Scientist: A phenylalanine on a loop stands out at this site, in a patch flanked by arginines. The target is an EfeO-type cupredoxin-like domain-containing protein from Streptomyces, and its partner is a 92-residue minibinder.

Target sequence: MAPATPGAPVASNGVAIAGFAFSPSTLTVSKGTTVTWVNEDRAPHTVTGAGGLNSPVLRGGDSYSFTFHSAGTFSYGCDIHSFMHGTVVVK

Starting binder sequence: QTYHLKLKKIAKKEPELRKILKRLEKHHFYPAVAANENGILEIAITEWDENDDSAYDFKVYPFNINVKGKSKKEQLKIIMKTLKKFIKKHIQ

The two are predicted to dock like this:
Amino acid sequence: MAPATPGAPVASNGVAIAGFAFSPSTLTVSKGTTVTWVNEDRAPHTVTGAGGLNSPVLRGGDSYSFTFHSAGTFSYGCDIHSFMHGTVVVK
Amino acid sequence: QTYHLKLKKIAKKEPELRKILKRLEKHHFYPAVAANENGILEIAITEWDENDDSAYDFKVYPFNINVKGKSKKEQLKIIMKTLKKFIKKHIQ
């Protein structure tokens, strides 16, 4: 089990939060996929948006997981940093 | 439209900014900057000690500065002046 590298993309079902950005900014998954966000910044962040995305405040190293049961386009961002945006496309 | 200014990327070529960011982060301050089409720099400095188990809250210090008509070089100087003033007020 290797530690995550800051700023590196996580697995295909994952999103890194690094440098005040979501990476990848658009993630495409199939219905029933669990997506995991990992905060790699020392600054706090949230994952907040459409489809019920409503994480607690994530400390550095914290993760948040959400399972997408319906097809659609789910826009989200950070409640703390309004310029941070991401999208999950569920097919 | 709001455009994120990536301070750590800019700091690679700006030694004064790099020093400012290191000083802020040492004291648990994490600045982020965005600009909008109306010429406003939005600076948000988040105070958060991730290593303190009692640190369940964070604090945000917002700054909105009109930079309409100013070049990117002038805007960077304004950002650094704002951050230096913050350091003087909050880090002693």
């Amino acid at each position: 089990m290797a530690p995550a590298t800051p700023g590196a993309p996580v697995a295909s079902n994952g999103v890194a939060i690094a440098g005040f950005a979501f990476s990848p900014s658009t993630l495409t998954v199939s219905k029933g996929t669990t997506v995991t966000w990992v905060n790699e910044d020392r600054a706090p962040h949230t994952v907040t948006g459409a489809g019920g995305l409503n994480s607690p405040v994530l400390r550095g190293g914290d993760s948040y997981s959400f399972t997408f049961h319906s097809a659609g386009t789910f826009s989200y961002g950070c409640d703390i940093h309004s310029f941070m945006h991401g999208t999950v496309v569920v097919k | 439209q709001t455009y994120h200014l990536k301070l750590k990327k800019i700091a690679k070529k700006e030694p004064e900014l790099r020093k400012i960011l290191k000083r802020l982060e040492k004291h648990h301050f994490y600045p982020a900057v965005a600009a909008n089409e109306n010429g406003i720099l939005e600076i948000a400095i988040t105070e958060w000690d991730e290593n303190d188990d009692s640190a369940y809250d964070f604090k945000v210090y917002p700054f909105n500065i009109n930079v309409k008509g100013k070049s990117k070089k002038e805007q960077l100087k304004i950002i650094m002046k704002t951050l230096k003033k913050f350091i003087k007020k909050h880090i002693q």

How do they meet?

Colleague: Every structure and binding outcome here is a computed prediction, not a measurement. The binder's strands place His4, Ala32 and Ala34 against that phenylalanine, target Phe83, with the first two also touching target Phe20. A long binder loop reaches the target's Arg42, Pro44, Val57, Arg59 and Ile80. Each variant is made from the baseline, the best design so far, and compared with it.

Scientist: Does E50W cost us anything in binding?

Colleague: No, predicted binding holds. In the binder's loop, Glu50 forms a salt bridge with target Arg42. Tryptophan gives up the charge but still lies against Arg42 and adds a backbone hydrogen bond with target Arg59, while binder Thr46 loses its hydrogen bond to target His81. These changes may offset each other. The baseline stays.

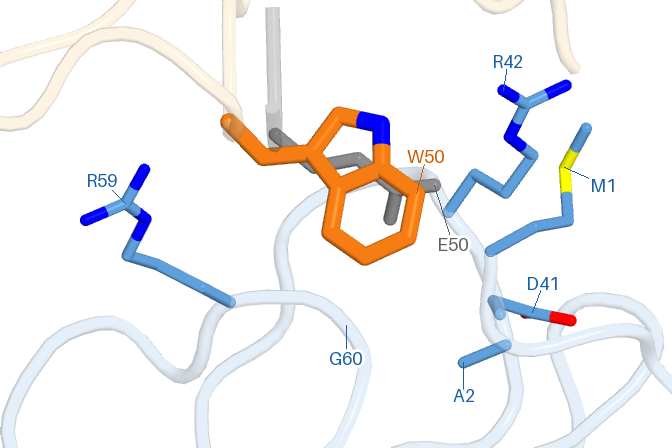
E50W, with the old side chain gray, the new one orange and target residues, including Arg42 and Arg59, blue. Only one of the repeated predictions is pictured each time, with dashes for its possible hydrogen bonds; only those that persist from model to model count as bonds in the text.

Scientist: True or false: A34E with F58W changes binding very little.

Colleague: True, as modelled. On the binder's second strand, Glu34 touches target Phe83 as alanine did. In the loop, the larger Trp58 keeps target Val57 and Ile80 but trades Pro44 for Asp79. The binder shifts, perhaps to accommodate the bulk, and its Glu50 salt bridge breaks. Neither mutation is kept.

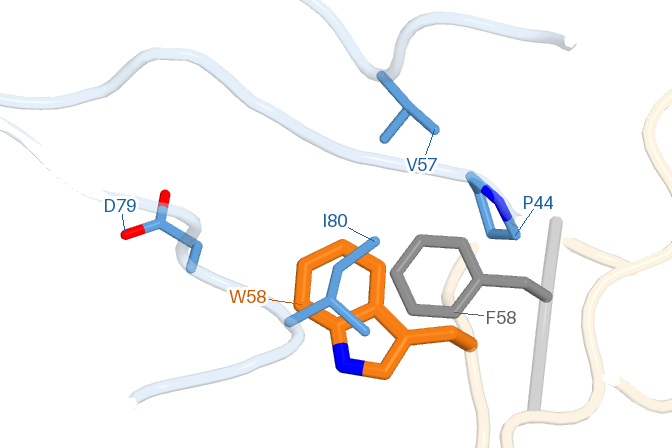
F58W beside target Pro44, Val57, Asp79 and Ile80.

Scientist: Do D52A and F58N together make a better or a worse binder?

Colleague: A far worse one, by prediction. Binder Asp52 had a backbone hydrogen bond with target Arg59, and binder Phe58 covered target Pro44, Val57 and Ile80. The variant has no reliable placement. A small polar asparagine plausibly suits that nonpolar patch poorly, but the two loop mutations cannot be separated.

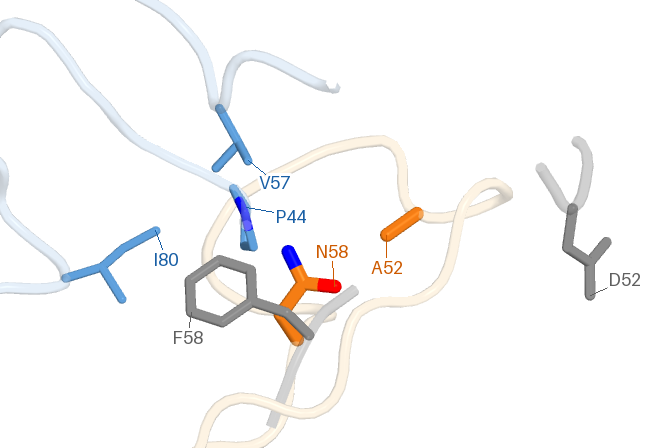
F58N and D52A laid onto the baseline pose, with target Pro44, Val57 and Ile80.

Scientist: I'm thinking about E50F. Worth it?

Colleague: Not for binding; no change is expected. Phenylalanine leaves target Arg42 and only grazes Arg59, and binder Thr46 again loses its hydrogen bond. This suggests that the salt bridge from position 50 is dispensable.

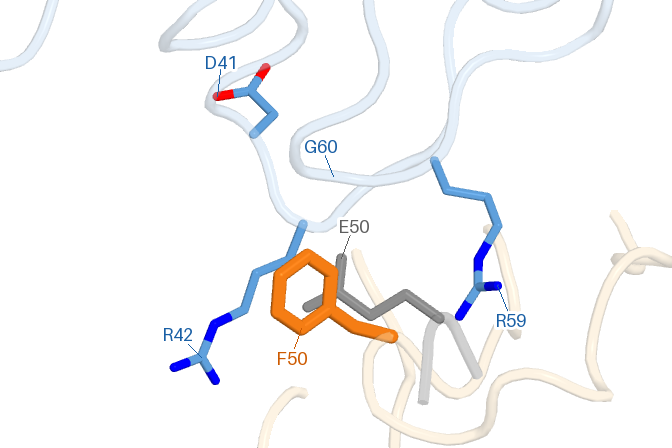
E50F near target Arg42 and Arg59.

Scientist: Is the effect of A32V with E50H on affinity positive, negative or null?

Colleague: Strongly negative in the prediction, with no trustworthy bound arrangement. Ala32, on the binder's second strand, sat against target Phe20 and Phe83, where branched valine may not fit. The tolerance of binder position 50 so far points toward valine, although histidine also removes the acidic partner of target Arg42 and could contribute.

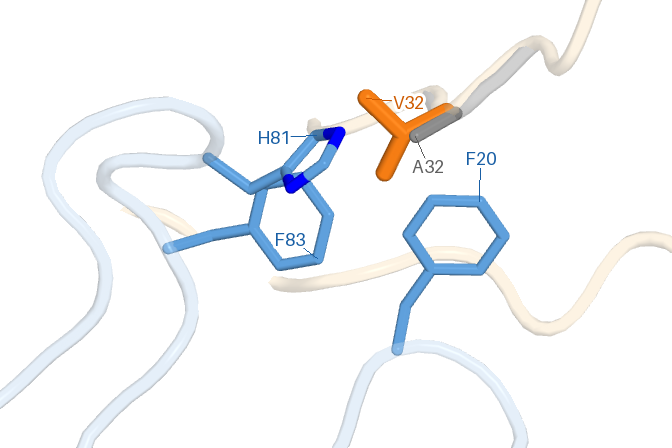
A32V laid onto the baseline pose, with target Phe20, His81 and Phe83.

Scientist: Should I expect E25D to boost binding?

Colleague: No, expect no change. Glu25, on the binder's second helix, hardly meets target Arg42. The shorter aspartate forms a salt bridge with it, but binder Glu50 stops resting against the same arginine, so one contact may simply replace another.

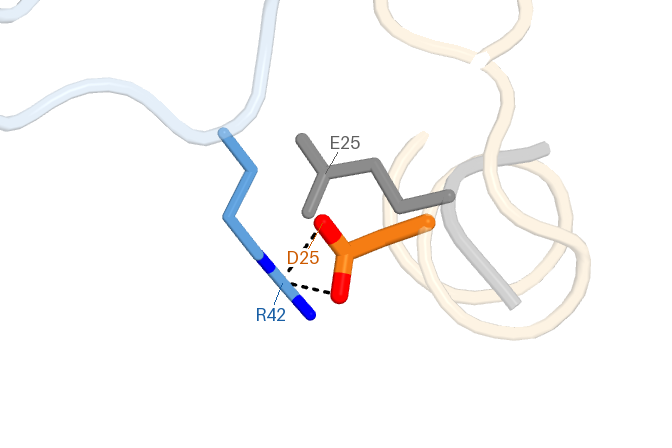
E25D beside target Arg42.

Scientist: Does A32L cost us anything?

Colleague: Yes, much of the predicted binding is lost, and the binder cannot be placed with confidence. This time the mutation stands alone. Leucine is hydrophobic like target Phe20 and Phe83, so the likely trouble is its size in a space that alanine already fills.

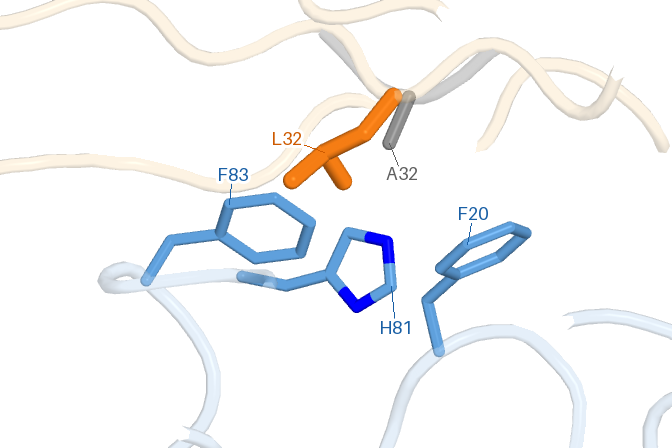
A32L laid onto the baseline pose, with target Phe20, His81 and Phe83.

Scientist: True or false: Y30F makes little difference.

Colleague: False; predicted binding improves. This ring on the binder's second strand rests on target Arg42 and Ala43 with or without its hydroxyl. Binder Glu25 gains a backbone hydrogen bond with that arginine, while binder Glu50 loses its packing there and Thr46 its hydrogen bond. Those mixed changes do not clearly explain the gain. Y30F enters the baseline.

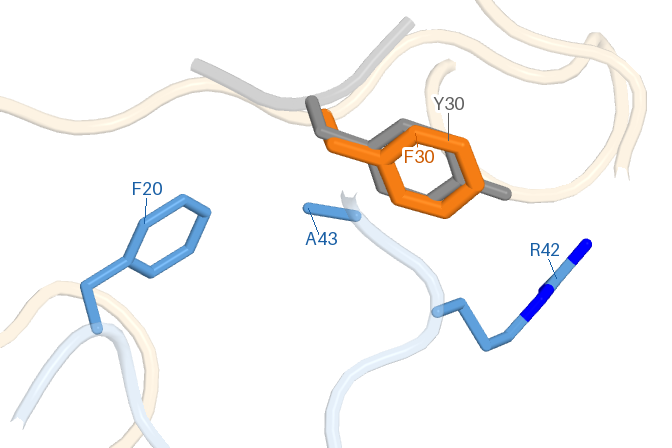
Y30F with target Phe20, Arg42 and Ala43.

Scientist: Is the binder better or worse with T46Q and F58W?

Colleague: Far worse, as computed, with no dependable pose. Thr46, on the binder's third strand, lay against target Pro44, as did binder Phe58. Tryptophan at 58 was tolerated in another pairing, so crowding by the longer glutamine is a reasonable suspicion, but the combination could be responsible.

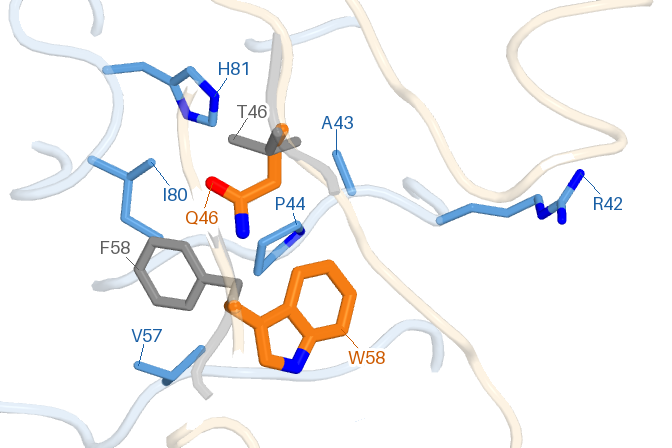
T46Q and F58W laid onto the baseline pose, with target Pro44, Val57, Ile80 and His81.

Scientist: What about W48Y? Is it worth making?

Colleague: Not by itself; expected binding is about the same. In the binder's loop, tyrosine keeps tryptophan's contacts with target Pro44 and Arg59 and adds a hydrogen bond to the arginine. Binder Thr46 also regains its bond to target His81. The extra bonds bring no clear benefit, and the baseline stays.

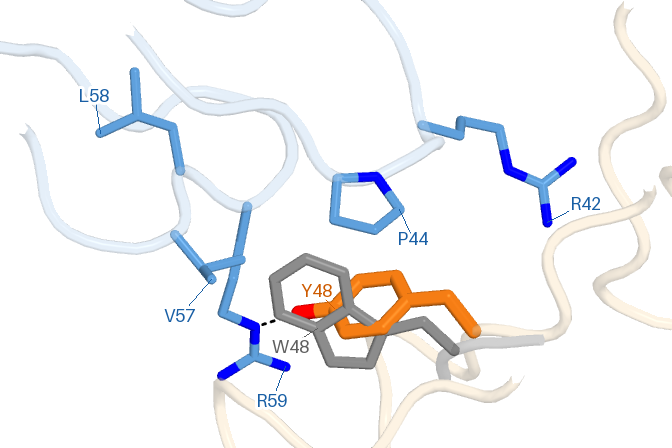
W48Y with target Pro44, Val57 and Arg59.

Scientist: Is D49E with D52Y positive, negative or null for affinity?

Colleague: Negative, according to the model. Both binder loop aspartates only skimmed target Arg59. Glu49 has no stable contact, and Tyr52 gets no more purchase than before. Despite some gains elsewhere, binder Phe58 loses target Val57 and binder Glu25 loses its bond with target Arg42. The loop may settle less favorably, through either mutation.

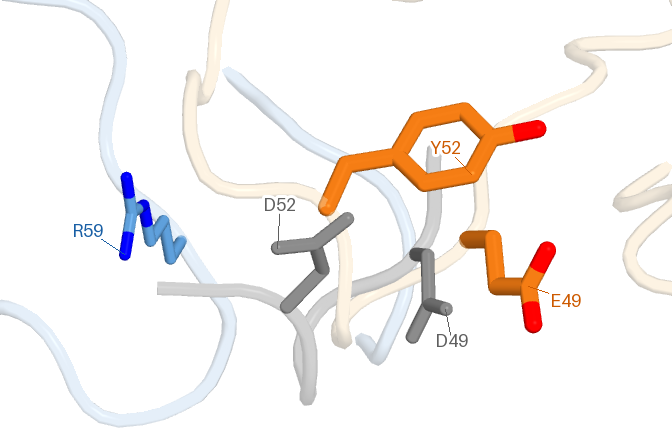
D49E and D52Y near target Arg59.

Scientist: Should I expect a boost from W48Y with D52S?

Colleague: Yes, a boost is predicted. Binder Tyr48 again hydrogen bonds to target Arg59, and Ser52 turns a glancing contact with that arginine into a backbone hydrogen bond. Binder His4 bonds to the backbone of target Phe20, and binder Thr46 to target His81. Since W48Y alone was neutral, serine makes the difference in this pairing, perhaps by letting the loop settle around Arg59. Whether it needs the tyrosine is unknown. Both join the baseline.

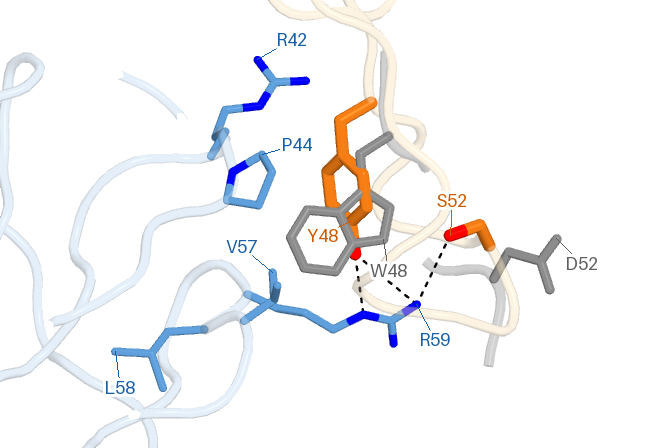
W48Y and D52S with target Pro44, Val57 and Arg59.

Scientist: Is there a cost to S52P?

Colleague: Yes, a large loss of predicted binding. Proline scarcely reaches target Arg59, and the backbone bond disappears along with the hydrogen bonds from binder His4, Thr46 and Tyr48. Proline restricts the backbone and lacks an amide hydrogen, either of which could upset this loop.

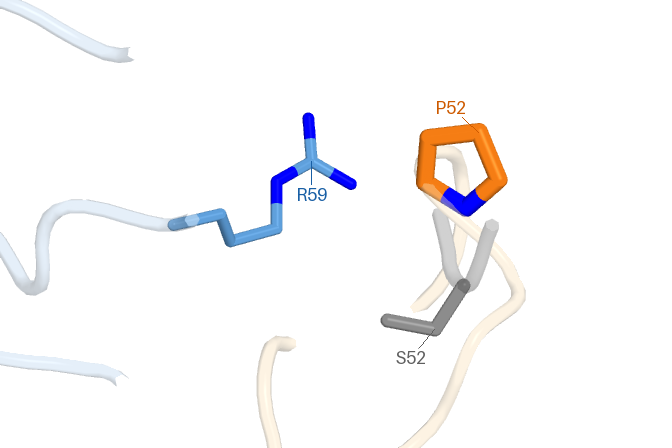
S52P near target Arg59, with the old binder laid onto the new pose.

Scientist: True or false: A32F leaves binding much as it is.

Colleague: False; modelled binding deteriorates sharply. The new ring still touches target Phe20 and Phe83, but binder His4 and Ala34 both lose Phe83, and His4 loses its bond to Phe20. The bulk seems to prop the neighboring binder residues away from the target.

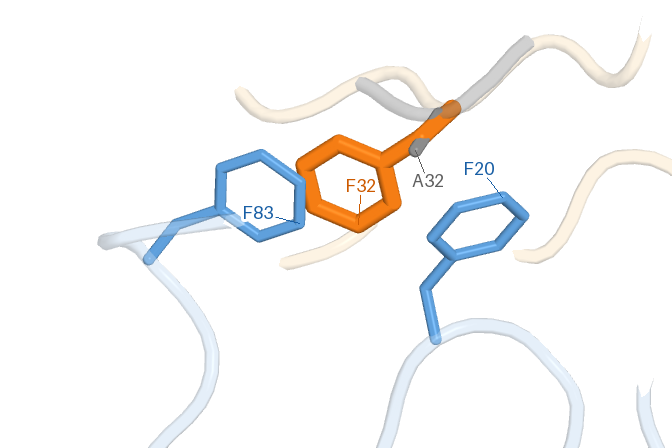
A32F with target Phe20 and Phe83.

Scientist: Do T46V and S52D give a better or a worse binder?

Colleague: A much worse one is predicted. Valine resembles threonine in shape and touches target Pro44 and His81, but has no hydroxyl to bond with the histidine. Binder positions 52 and 54 both lose backbone bonds with target Arg59, though binder Asp53 gains a salt bridge to it. Because S52D undoes a helpful mutation, valine's share of the loss is uncertain.

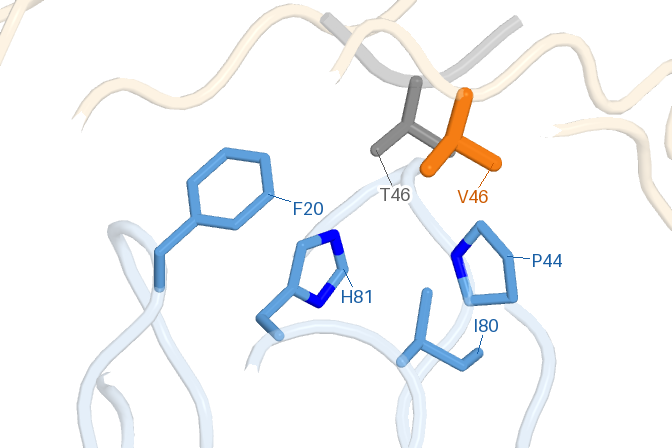
T46V with target Phe20, Pro44, Ile80 and His81.

Scientist: Now I'm considering A32G. Worth it?

Colleague: Probably, yes; a gain in binding is predicted. Without alanine's methyl group, this position only brushes target Phe20 and Phe83, yet binder Lys6 now meets target Gly19 and binder Glu42 meets target Phe83. Glycine may let the sheet sit closer, which fits the poor showing of every variant with a larger residue here. A32G is carried forward.

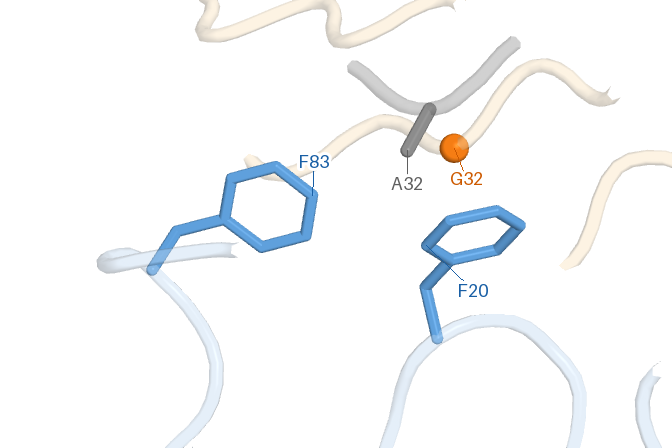
A32G with target Phe20 and Phe83.

Scientist: Is the effect of E42L positive, negative or null?

Colleague: Null, as predicted. On the binder's third strand, glutamate and leucine both lean on target Phe83. The carbon portion of glutamate may already supply all the nonpolar contact that is useful there, and it stays.

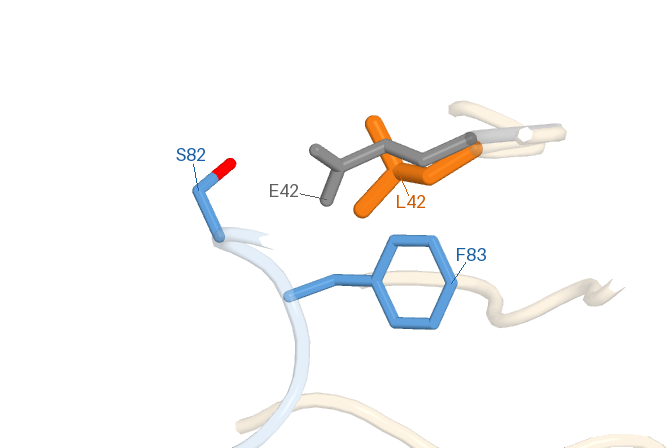
E42L beside target Ser82 and Phe83.

Scientist: Should Y56L boost binding?

Colleague: No, expect it to stay level. Tyr56 in the binder's loop touches target Val57 and hydrogen bonds to its backbone. Leucine keeps only the nonpolar contact, suggesting that the bond adds little. The baseline keeps tyrosine.

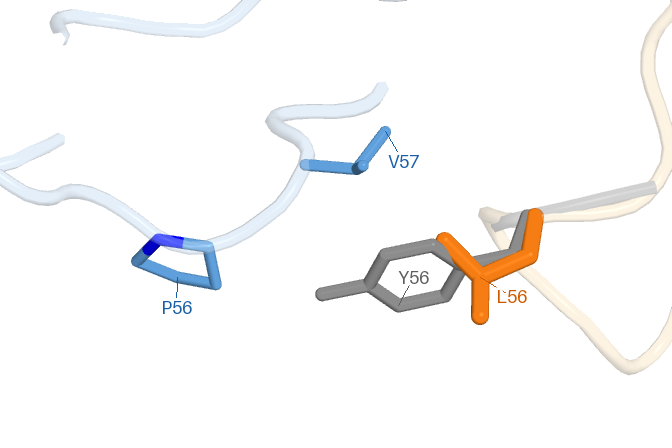
Y56L beside target Pro56 and Val57.

Scientist: Does F30Y cost us anything?

Colleague: No, computed binding holds. The restored tyrosine still rests on target Arg42 and Ala43 and now hydrogen bonds to the arginine, while binder Glu50 loses its packing there. Phenylalanine's earlier advantage therefore seems to depend on the rest of the interface. The baseline keeps Phe30.

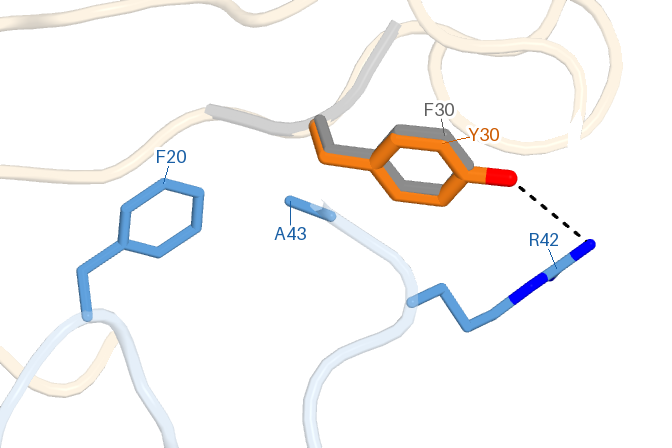
F30Y with target Phe20, Arg42 and Ala43.

Scientist: Which design ranks best overall?

Colleague: The one carrying Y30F, A32G, W48Y and D52S. It is predicted to bind far better than the start, and its interface is modelled with confidence.

Its sequence is: QTYHLKLKKIAKKEPELRKILKRLEKHHFFPGVAANENGILEIAITEYDENSDSAYDFKVYPFNINVKGKSKKEQLKIIMKTLKKFIKKHIQ

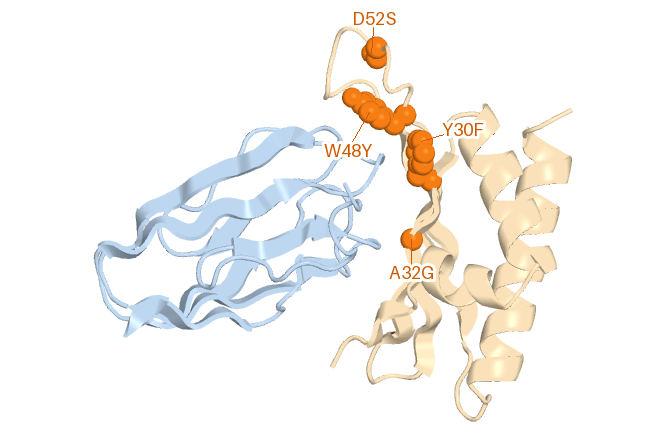
The whole final complex, with the target pale blue, the binder pale orange and side chains that differ from the start as orange spheres.

Scientist: So what does this target want from a binder?

Colleague: The predictions favor a flat strand surface against target Phe20 and Phe83, with glycine at binder position 32 and contacts from the surrounding His4, Ala34, Glu42 and Ala44. Anything larger than alanine at 32 is best avoided. Around target Arg59, they favor binder Tyr48 together with Ser52, in a loop able to make backbone hydrogen bonds, and they disfavor proline at 52.

The favored design also holds an aromatic ring at 30 against target Arg42 and Ala43, Thr46 against target Pro44 and His81, and Phe58 over target Pro44, Val57 and Ile80. Keeping a small hydroxyl side chain at 46 and an aromatic one at 58 is prudent, though that evidence comes from paired mutations. Binder positions 25, 42, 50 and 56 tolerate the replacements tried. Overall, close fit appears to matter more to predicted binding than an extra salt bridge or a bigger hydrophobic side chain.